# Variants of a minibinder against 8-oxo-dGTP diphosphatase

The target is 8-oxo-dGTP diphosphatase from Actinomycetes.

Target sequence: MPNQIIVAGAIIADCTLLVAQRDRPPELAGRWELPGGKVRAGETEPEALARELAEELGVEVAVGERLGGDIDLDSTATLRAYRVELIGGRPHPREHRALRWVTAAELHAVDWVPADRGWLAALADAL

Starting binder sequence: SRSERRLRRLLNEIFMRAAWRLLVGLHRLGVITREELRESYRAVLEESAKIYRAVLERIRERLRAGGGDDAE

This is the structural model for those sequences.
Amino acid sequence: MPNQIIVAGAIIADCTLLVAQRDRPPELAGRWELPGGKVRAGETEPEALARELAEELGVEVAVGERLGGDIDLDSTATLRAYRVELIGGRPHPREHRALRWVTAAELHAVDWVPADRGWLAALADAL
Amino acid sequence: SRSERRLRRLLNEIFMRAAWRLLVGLHRLGVITREELRESYRAVLEESAKIYRAVLERIRERLRAGGGDDAE
């Protein structure tokens, strides 16, 4: 079976990055991530990311190029991040505990979901 | 199919990526508003879909005429 692709969005505005605080599962609750979700059958990765960000944050986005490398979660799932531009709406947490805009100087102090730390160098370069 | 996947990939990696860079760049420079960015990006998405359909139709016509050797 093909590997499940999970897409994540690096939403950047005014030299800050939007990070979203997980509310579940218990082992990740309170940690911060790039928001996103699973790609469904029949979607491209950009389509899935736009759908997930609309559902989770209430925003319309333009999905750009890949950011950083693939991150393997386990033998069946791969995380991919994309550069994302807000084109409509204001982010608000529909599924997350909280949202935060962080600068490049703040990136490493964020309490990241462990897997997302793999993108820190690419995120710093994009800010 | 293999052709569909390749075409979708190239449209994303070349056409949509170029459009994103242009439109987002114009917005960040203050040349266009957020609303103009949104409307232009939606128009580009529509054009990408038209290109996808047009190219895929030509490929399908060739494969039917040539006996269909495009692997899944």

All structures and changes in binding described here are computational predictions, not experimental observations.

## Arg34Ala

Arg34, in the binder's second helix, rests against target Ile87 and Gly88 and hydrogen-bonds to the backbone of Gly89. The predicted verdict on Arg34Ala is that binding worsens greatly. The variant cannot be placed reliably on the target, perhaps because alanine is too short to hold this edge of the interface. The starting design remains the template for further edits.

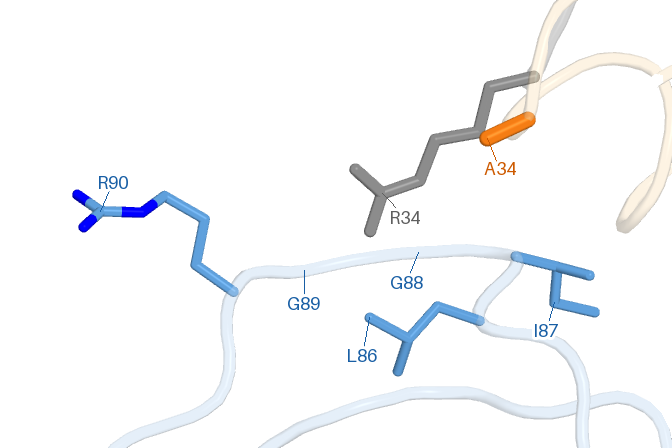
Arg34Ala, laid onto the earlier pose, with the old side chain gray, the new one orange and target Leu86 through Arg90 blue. These views use one predicted model apiece and draw its polar contacts as dashes; the text follows the consensus of the predictions, so the two can differ.

## Arg17Pro

In the binder's first helix, Arg17 lies against target Glu65. Variant Arg17Pro behaves in the prediction as a much improved binder and becomes the template. Proline contacts target Gly64 as well as Glu65, and the pose shifts, bringing binder Leu11, Asn12 and Glu13 against target Thr44, Glu45 and Arg66, respectively. Proline usually disrupts helices, but here its compact ring may let the binder settle closer.

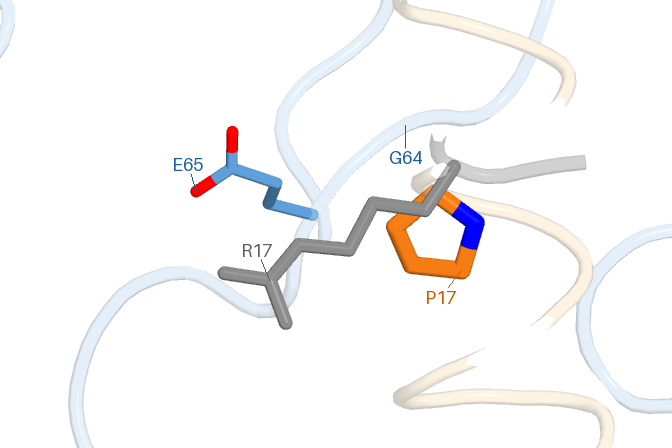
Arg17Pro beside target Gly64 and Glu65.

## Arg34Lys, Arg38Val and Arg53Val

On the binder's second helix, Arg34 now hydrogen-bonds to the backbone of target Ile87, while Arg38 touches Ile87 and forms a salt bridge with target Glu60. Binder Arg53 pairs with target Glu47 and bonds to the Gly42 backbone. With Arg34Lys, Arg38Val and Arg53Val applied, predicted binding is sharply reduced. No dependable pose emerges. Losing salt bridges to an acidic surface is a plausible cause, though no single edit can be blamed.

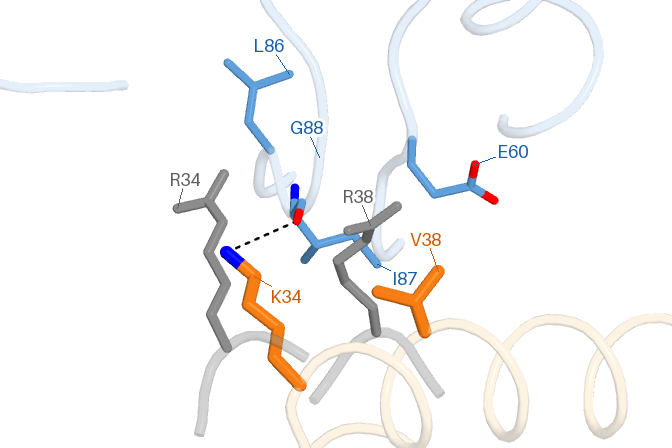
Arg38Val and Arg34Lys with target Glu60, Leu86, Ile87 and Gly88.

## Leu11His

Leu11, on the binder's first helix, contacts target Thr44. Leu11His brings essentially no change in predicted binding and is not retained. Histidine reaches target Pro46 as well as Thr44, but binder Glu13 loses a salt bridge to target Arg80, and binder Arg8 approaches that same positive charge. These effects may cancel.

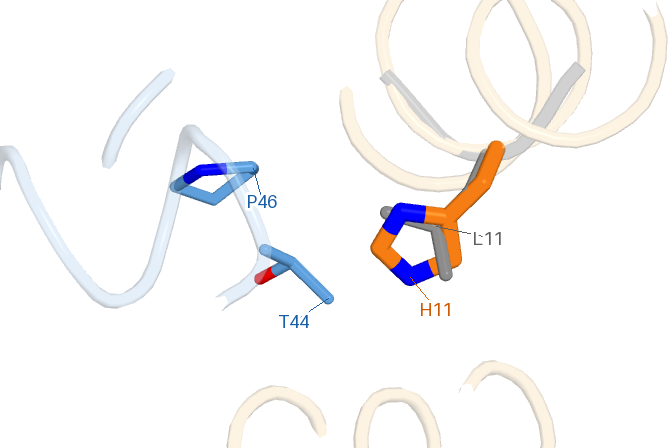
Leu11His beside target Thr44 and Pro46.

## Leu11Tyr, Trp20Ala and Tyr52Phe

Binder Leu11 and Tyr52 meet target Thr44 from different helices. Trp20, in the binder's first helix, covers target Ala62, Val63, Gly64 and Glu85 and hydrogen-bonds to the Ala62 backbone. What Leu11Tyr, Trp20Ala and Tyr52Phe do to predicted binding is strengthen it, and all three enter the template.

Binder Tyr11 touches target Thr44 and Pro46, Phe52 keeps the Thr44 contact, and Ala20 only grazes the strand that tryptophan covered. The bulky ring appears dispensable in this setting, but the contacts do not explain the gain or assign it to one edit.

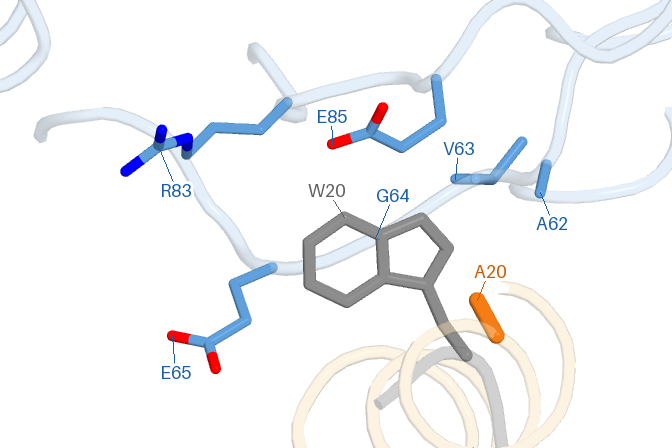
Trp20Ala with target Ala62 through Glu65, Arg83 and Glu85.

## Asn12Asp, Ala49Met and Phe52Tyr

Binder Asn12, in the first helix, contacts target Glu45 and Tyr82, while Ala49 and Phe52, in the second, touch target Glu47 and Thr44, respectively. The computed verdict on Asn12Asp, Ala49Met and Phe52Tyr is much weaker binding, so the template stands.

Aspartate hydrogen-bonds to the backbone of target Glu45 but sits near its negative side chain. Methionine and tyrosine both meet target Thr44, binder Tyr11 and Leu45 lose target Pro46, and binder Arg9 nears target Arg80. Repulsion and disturbed packing may both contribute.

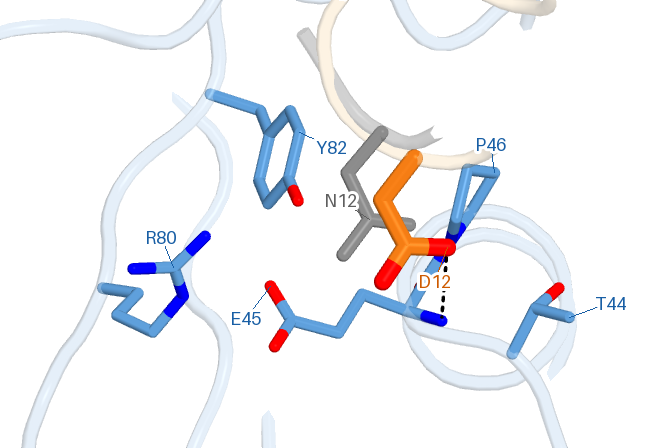
Asn12Asp among target Thr44, Glu45, Pro46, Arg80 and Tyr82.

## Asn12Lys, Glu13Asp and Arg34Leu

Binder Asn12 lies against target Glu45 and Tyr82, and its neighbor Glu13 forms a salt bridge with target Arg66. Binder Arg34 now only brushes target Ile87 and Gly88. The variant with Asn12Lys, Glu13Asp and Arg34Leu behaves as a severely compromised binder in the prediction and is set aside.

Lysine still touches target Glu45 but approaches the positive Arg66 and Arg80. The shorter aspartate scarcely reaches Arg66, and leucine only skims Ile87. Poorer charge matching along the first helix is a likely contributor.

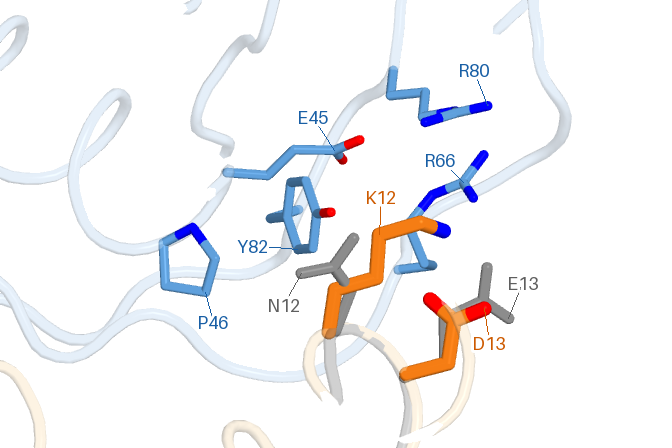
Asn12Lys and Glu13Asp with target Glu45, Pro46, Arg66, Arg80 and Tyr82.

## Met16Glu

Met16, in the binder's first helix, rests on target Pro46. With Met16Glu applied, binding is expected to be reduced, and methionine stays. Glutamate touches target Pro46 and Val63, both nonpolar, which probably offer little compensation for drawing a charged group out of water.

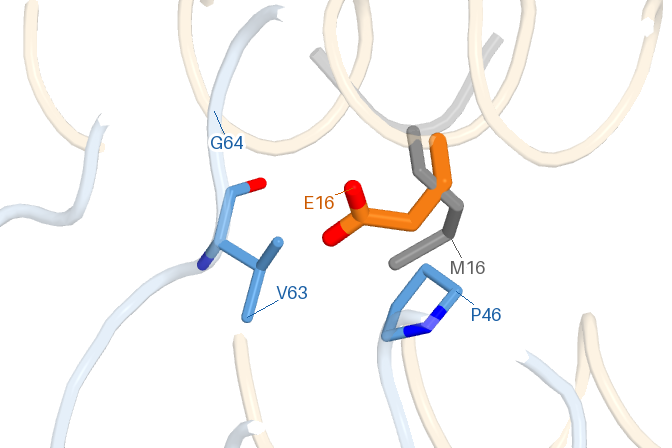
Met16Glu beside target Pro46, Val63 and Gly64.

## Arg21Leu

Arg21, on the binder's first helix, forms a salt bridge with target Glu65. For Arg21Leu, the prediction is no appreciable change in binding, and the template is kept. Leucine makes no persistent target contact, suggesting that the bridge contributes little overall, as is common for ion pairs exposed to water.

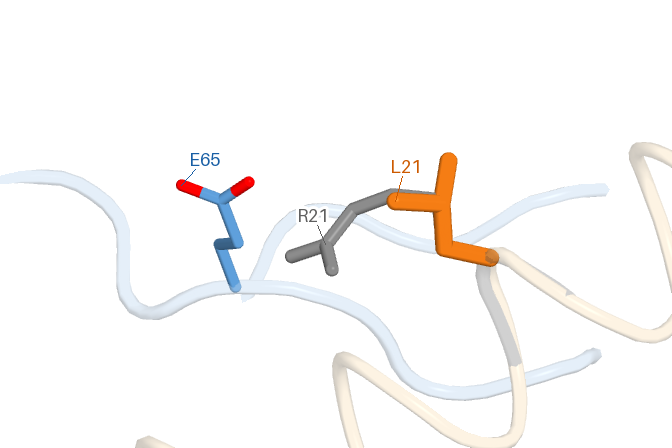
Arg21Leu with target Glu65.

## Leu45Phe

Leu45, in the binder's second helix, sits against target Pro46 and Glu47. What Leu45Phe does to modelled binding is weaken it, so leucine is retained. The ring keeps both contacts and adds target Ala50, while binder Asn12 trades target Tyr82 for Pro46. The extra bulk may disturb the neighboring fit.

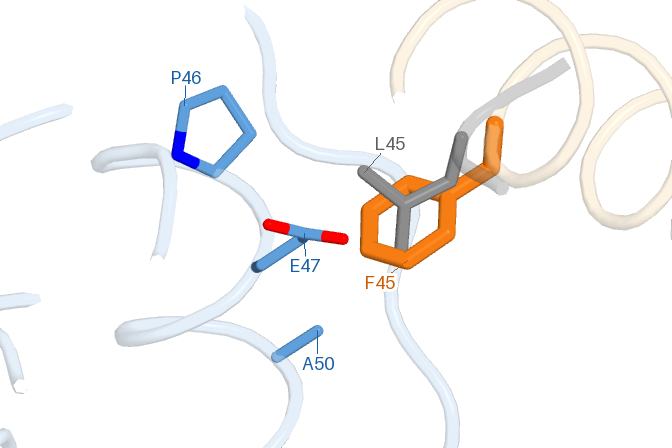
Leu45Phe against target Pro46, Glu47 and Ala50.

## Val24Leu

Val24, in the binder's first helix, touches target Glu85. The verdict on Val24Leu is that predicted binding holds steady, and the template is unchanged. Leucine makes the same contact, so the site seems to accept a larger nonpolar group without rewarding it.

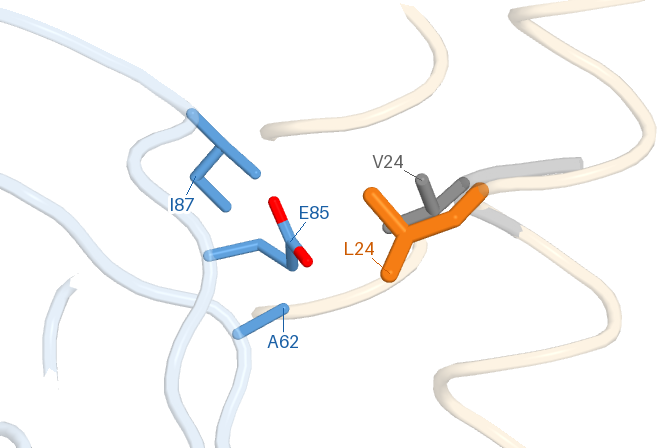
Val24Leu with target Ala62, Glu85 and Ile87.

## Tyr11His

Binder Tyr11 spans target Thr44 and Pro46. Variant Tyr11His is predicted to behave much like the template and is not adopted. Histidine keeps only the Thr44 contact. Since it also matches leucine in the earlier template, reaching Pro46 from this position probably adds little.

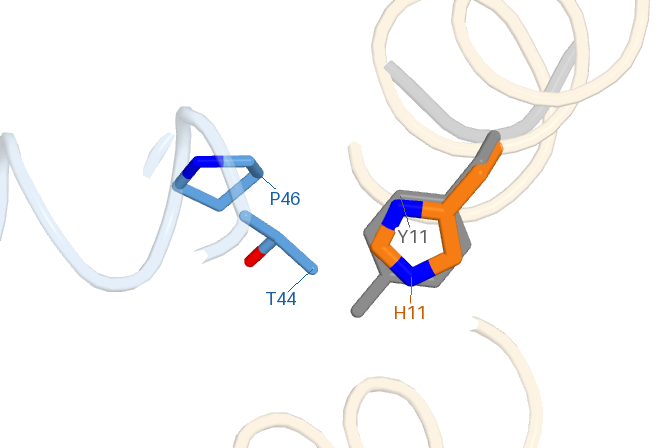
Tyr11His beside target Thr44 and Pro46.

## Arg21Asn

Binder Arg21 pairs with target Glu65 in the template. With Arg21Asn applied, predicted binding is maintained, and the template stays as it is. Asparagine hardly reaches Glu65, which supports the inference from leucine that this salt bridge is dispensable.

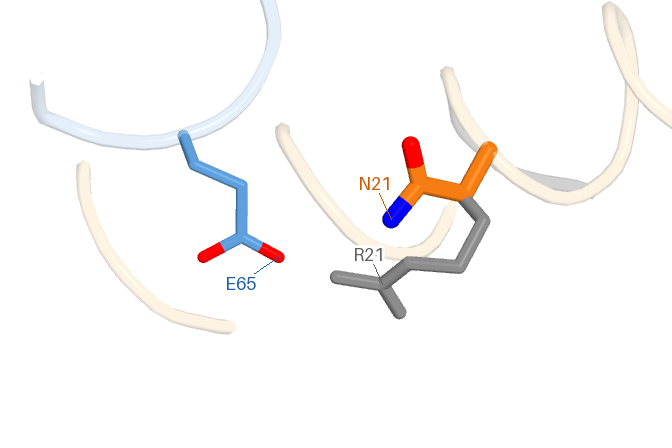
Arg21Asn with target Glu65.

## Asn12His

Binder Asn12 touches target Glu45 and Tyr82. Asn12His yields no real change in computed binding and is not carried forward. Histidine contacts target Glu45 and Pro46 and bonds to the Glu45 backbone, as aspartate does. The site may prefer neutral side chains, although the charged replacements appear only alongside other edits.

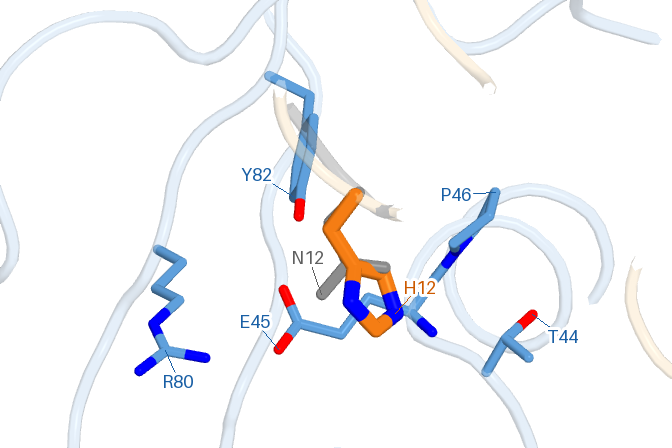
Asn12His among target Thr44, Glu45, Pro46, Arg80 and Tyr82.

## Leu37Val, Tyr41Ile and Ala49Arg

Along the binder's second helix, Leu37 contacts target Ile87 and Ala49 contacts target Glu47. Between them, Tyr41 lies on target Ala62 and Ile87 and hydrogen-bonds to the Val63 backbone. What Leu37Val, Tyr41Ile and Ala49Arg do to predicted binding is weaken it drastically, and none is kept.

Without a reliable pose, any explanation is tentative. Isoleucine cannot supply tyrosine's hydrogen bond, valine shortens the reach toward Ile87, and arginine may be too large for its site despite the nearby acid.

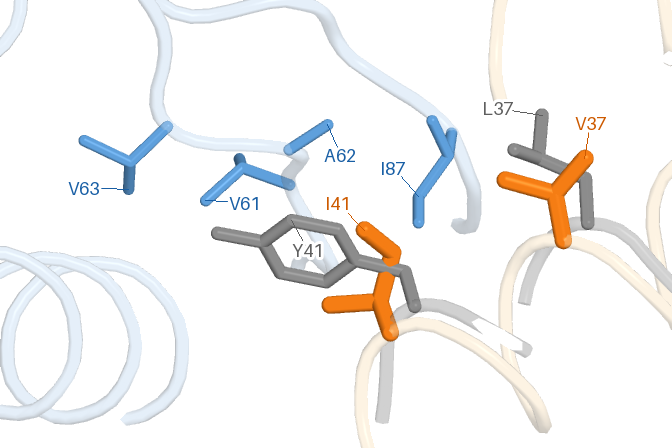
Tyr41Ile and Leu37Val with target Val61, Ala62, Val63 and Ile87.

## Tyr11Val, Asn12His and Tyr41Thr

Binder Tyr11 and Asn12 together cover target Thr44 through Pro46 and Tyr82, while binder Tyr41 meets target Ala62, Val63 and Ile87. The predicted verdict on Tyr11Val, Asn12His and Tyr41Thr is far poorer binding, leaving the template in place.

Valine has no lasting contact, histidine lies along target Thr44 through Pro46, and threonine keeps Ala62 and Ile87 but loses the bond to Val63. Binder Arg8 pairs with target Glu45 while nearing target Arg80. Because Asn12His alone is tolerated, the contacts lost at binder positions 11 and 41 are likelier causes.

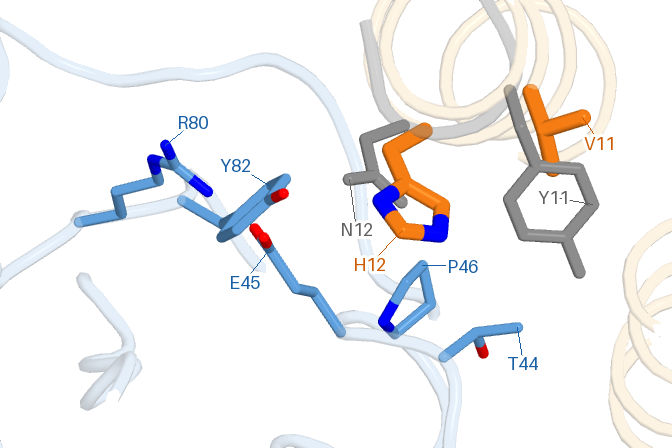
Asn12His and Tyr11Val with target Thr44, Glu45, Pro46, Arg80 and Tyr82.

## Tyr11His, Leu45Phe and Phe52Tyr

Binder Tyr11, Leu45 and Phe52 share the target patch formed by Thr44, Pro46 and Glu47. The variant with Tyr11His, Leu45Phe and Phe52Tyr is computed to be a heavily compromised binder and is dropped.

Histidine and tyrosine touch only target Thr44, while phenylalanine again adds Ala50. Binder Asn12 exchanges target Glu45 for Pro46, and binder Arg8 nears target Arg80. Leu45Phe, unfavorable alone, probably explains part of the loss, and the other edits may compound it.

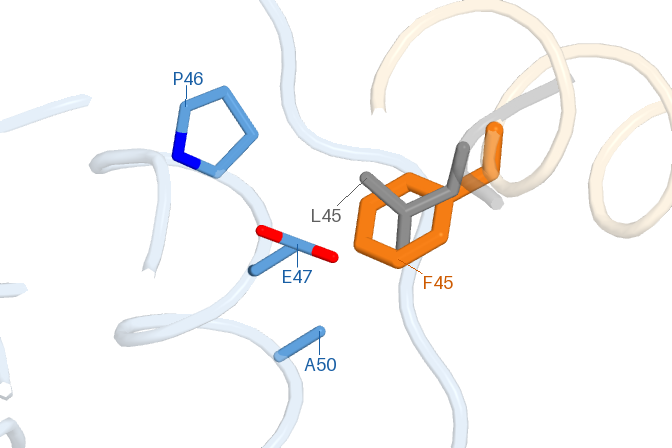
Leu45Phe beside target Pro46, Glu47 and Ala50.

## Val24Glu

Binder Val24 offers a nonpolar surface to target Glu85. With Val24Glu applied, binding is expected to fall steeply, and valine stays. The binder takes a different pose, with the new glutamate near target Glu65. Since leucine is tolerated here, charge repulsion is a likelier cause than size.

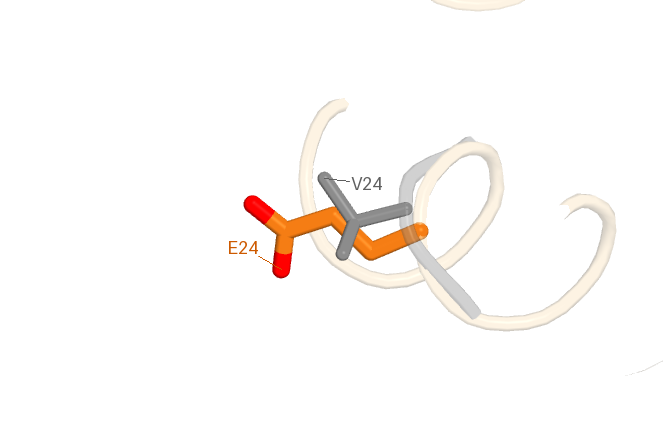
Val24Glu, with the old binder laid onto the new pose and no target residue near enough to be drawn.

## The design carrying Leu11Tyr, Arg17Pro, Trp20Ala and Tyr52Phe

The best design overall carries these four edits. Its interface is modelled with confidence, and it is predicted to bind far better than the starting design.

Final binder sequence: SRSERRLRRLYNEIFMPAAARLLVGLHRLGVITREELRESYRAVLEESAKIFRAVLERIRERLRAGGGDDAE

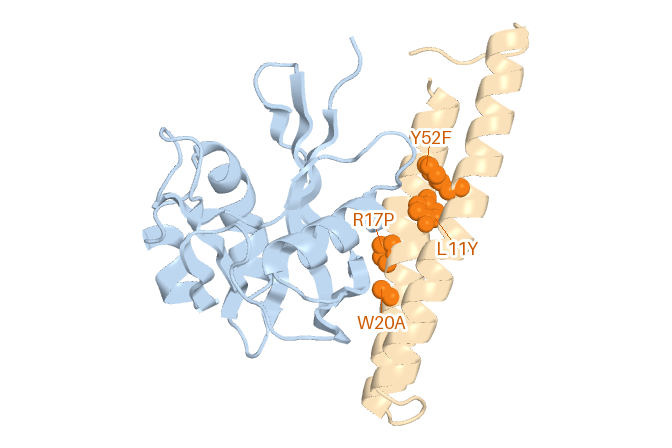
The final complex, with the target pale blue, the binder pale orange and side chains that differ from the start as orange spheres.

The predictions favor a binder that combines close packing with positive charges facing the target's glutamates. On the binder's first helix, proline at position 17 has the clearest individual support, and methionine is preferred to glutamate at 16. Position 11 accepts leucine, histidine or tyrosine, position 12 asparagine or histidine, and position 24 valine or leucine, while 21 needs no charge. Alanine at 20 and phenylalanine at 52 are supported only as part of a combination.

On the second helix, the modelled interface rests on binder Leu37 and Tyr41 against target Ile87, the tyrosine's bond to the target Val63 backbone, and binder Leu45, Ala49 and Phe52 around target Thr44 through Glu47. Salt bridges join binder Arg38 and Arg42 to target Glu60 and binder Arg53 to target Glu47. From the first helix, Arg28 and Glu13 pair with target Glu85 and Arg66, respectively. None of these bridges is tested alone.

The predictions argue against glutamate at binder positions 16 and 24, phenylalanine at 45 and, at least in the starting pose, alanine at 34. Less certainly, they disfavor either charge at 12, smaller replacements for Tyr41 and removal of the second helix's salt bridges.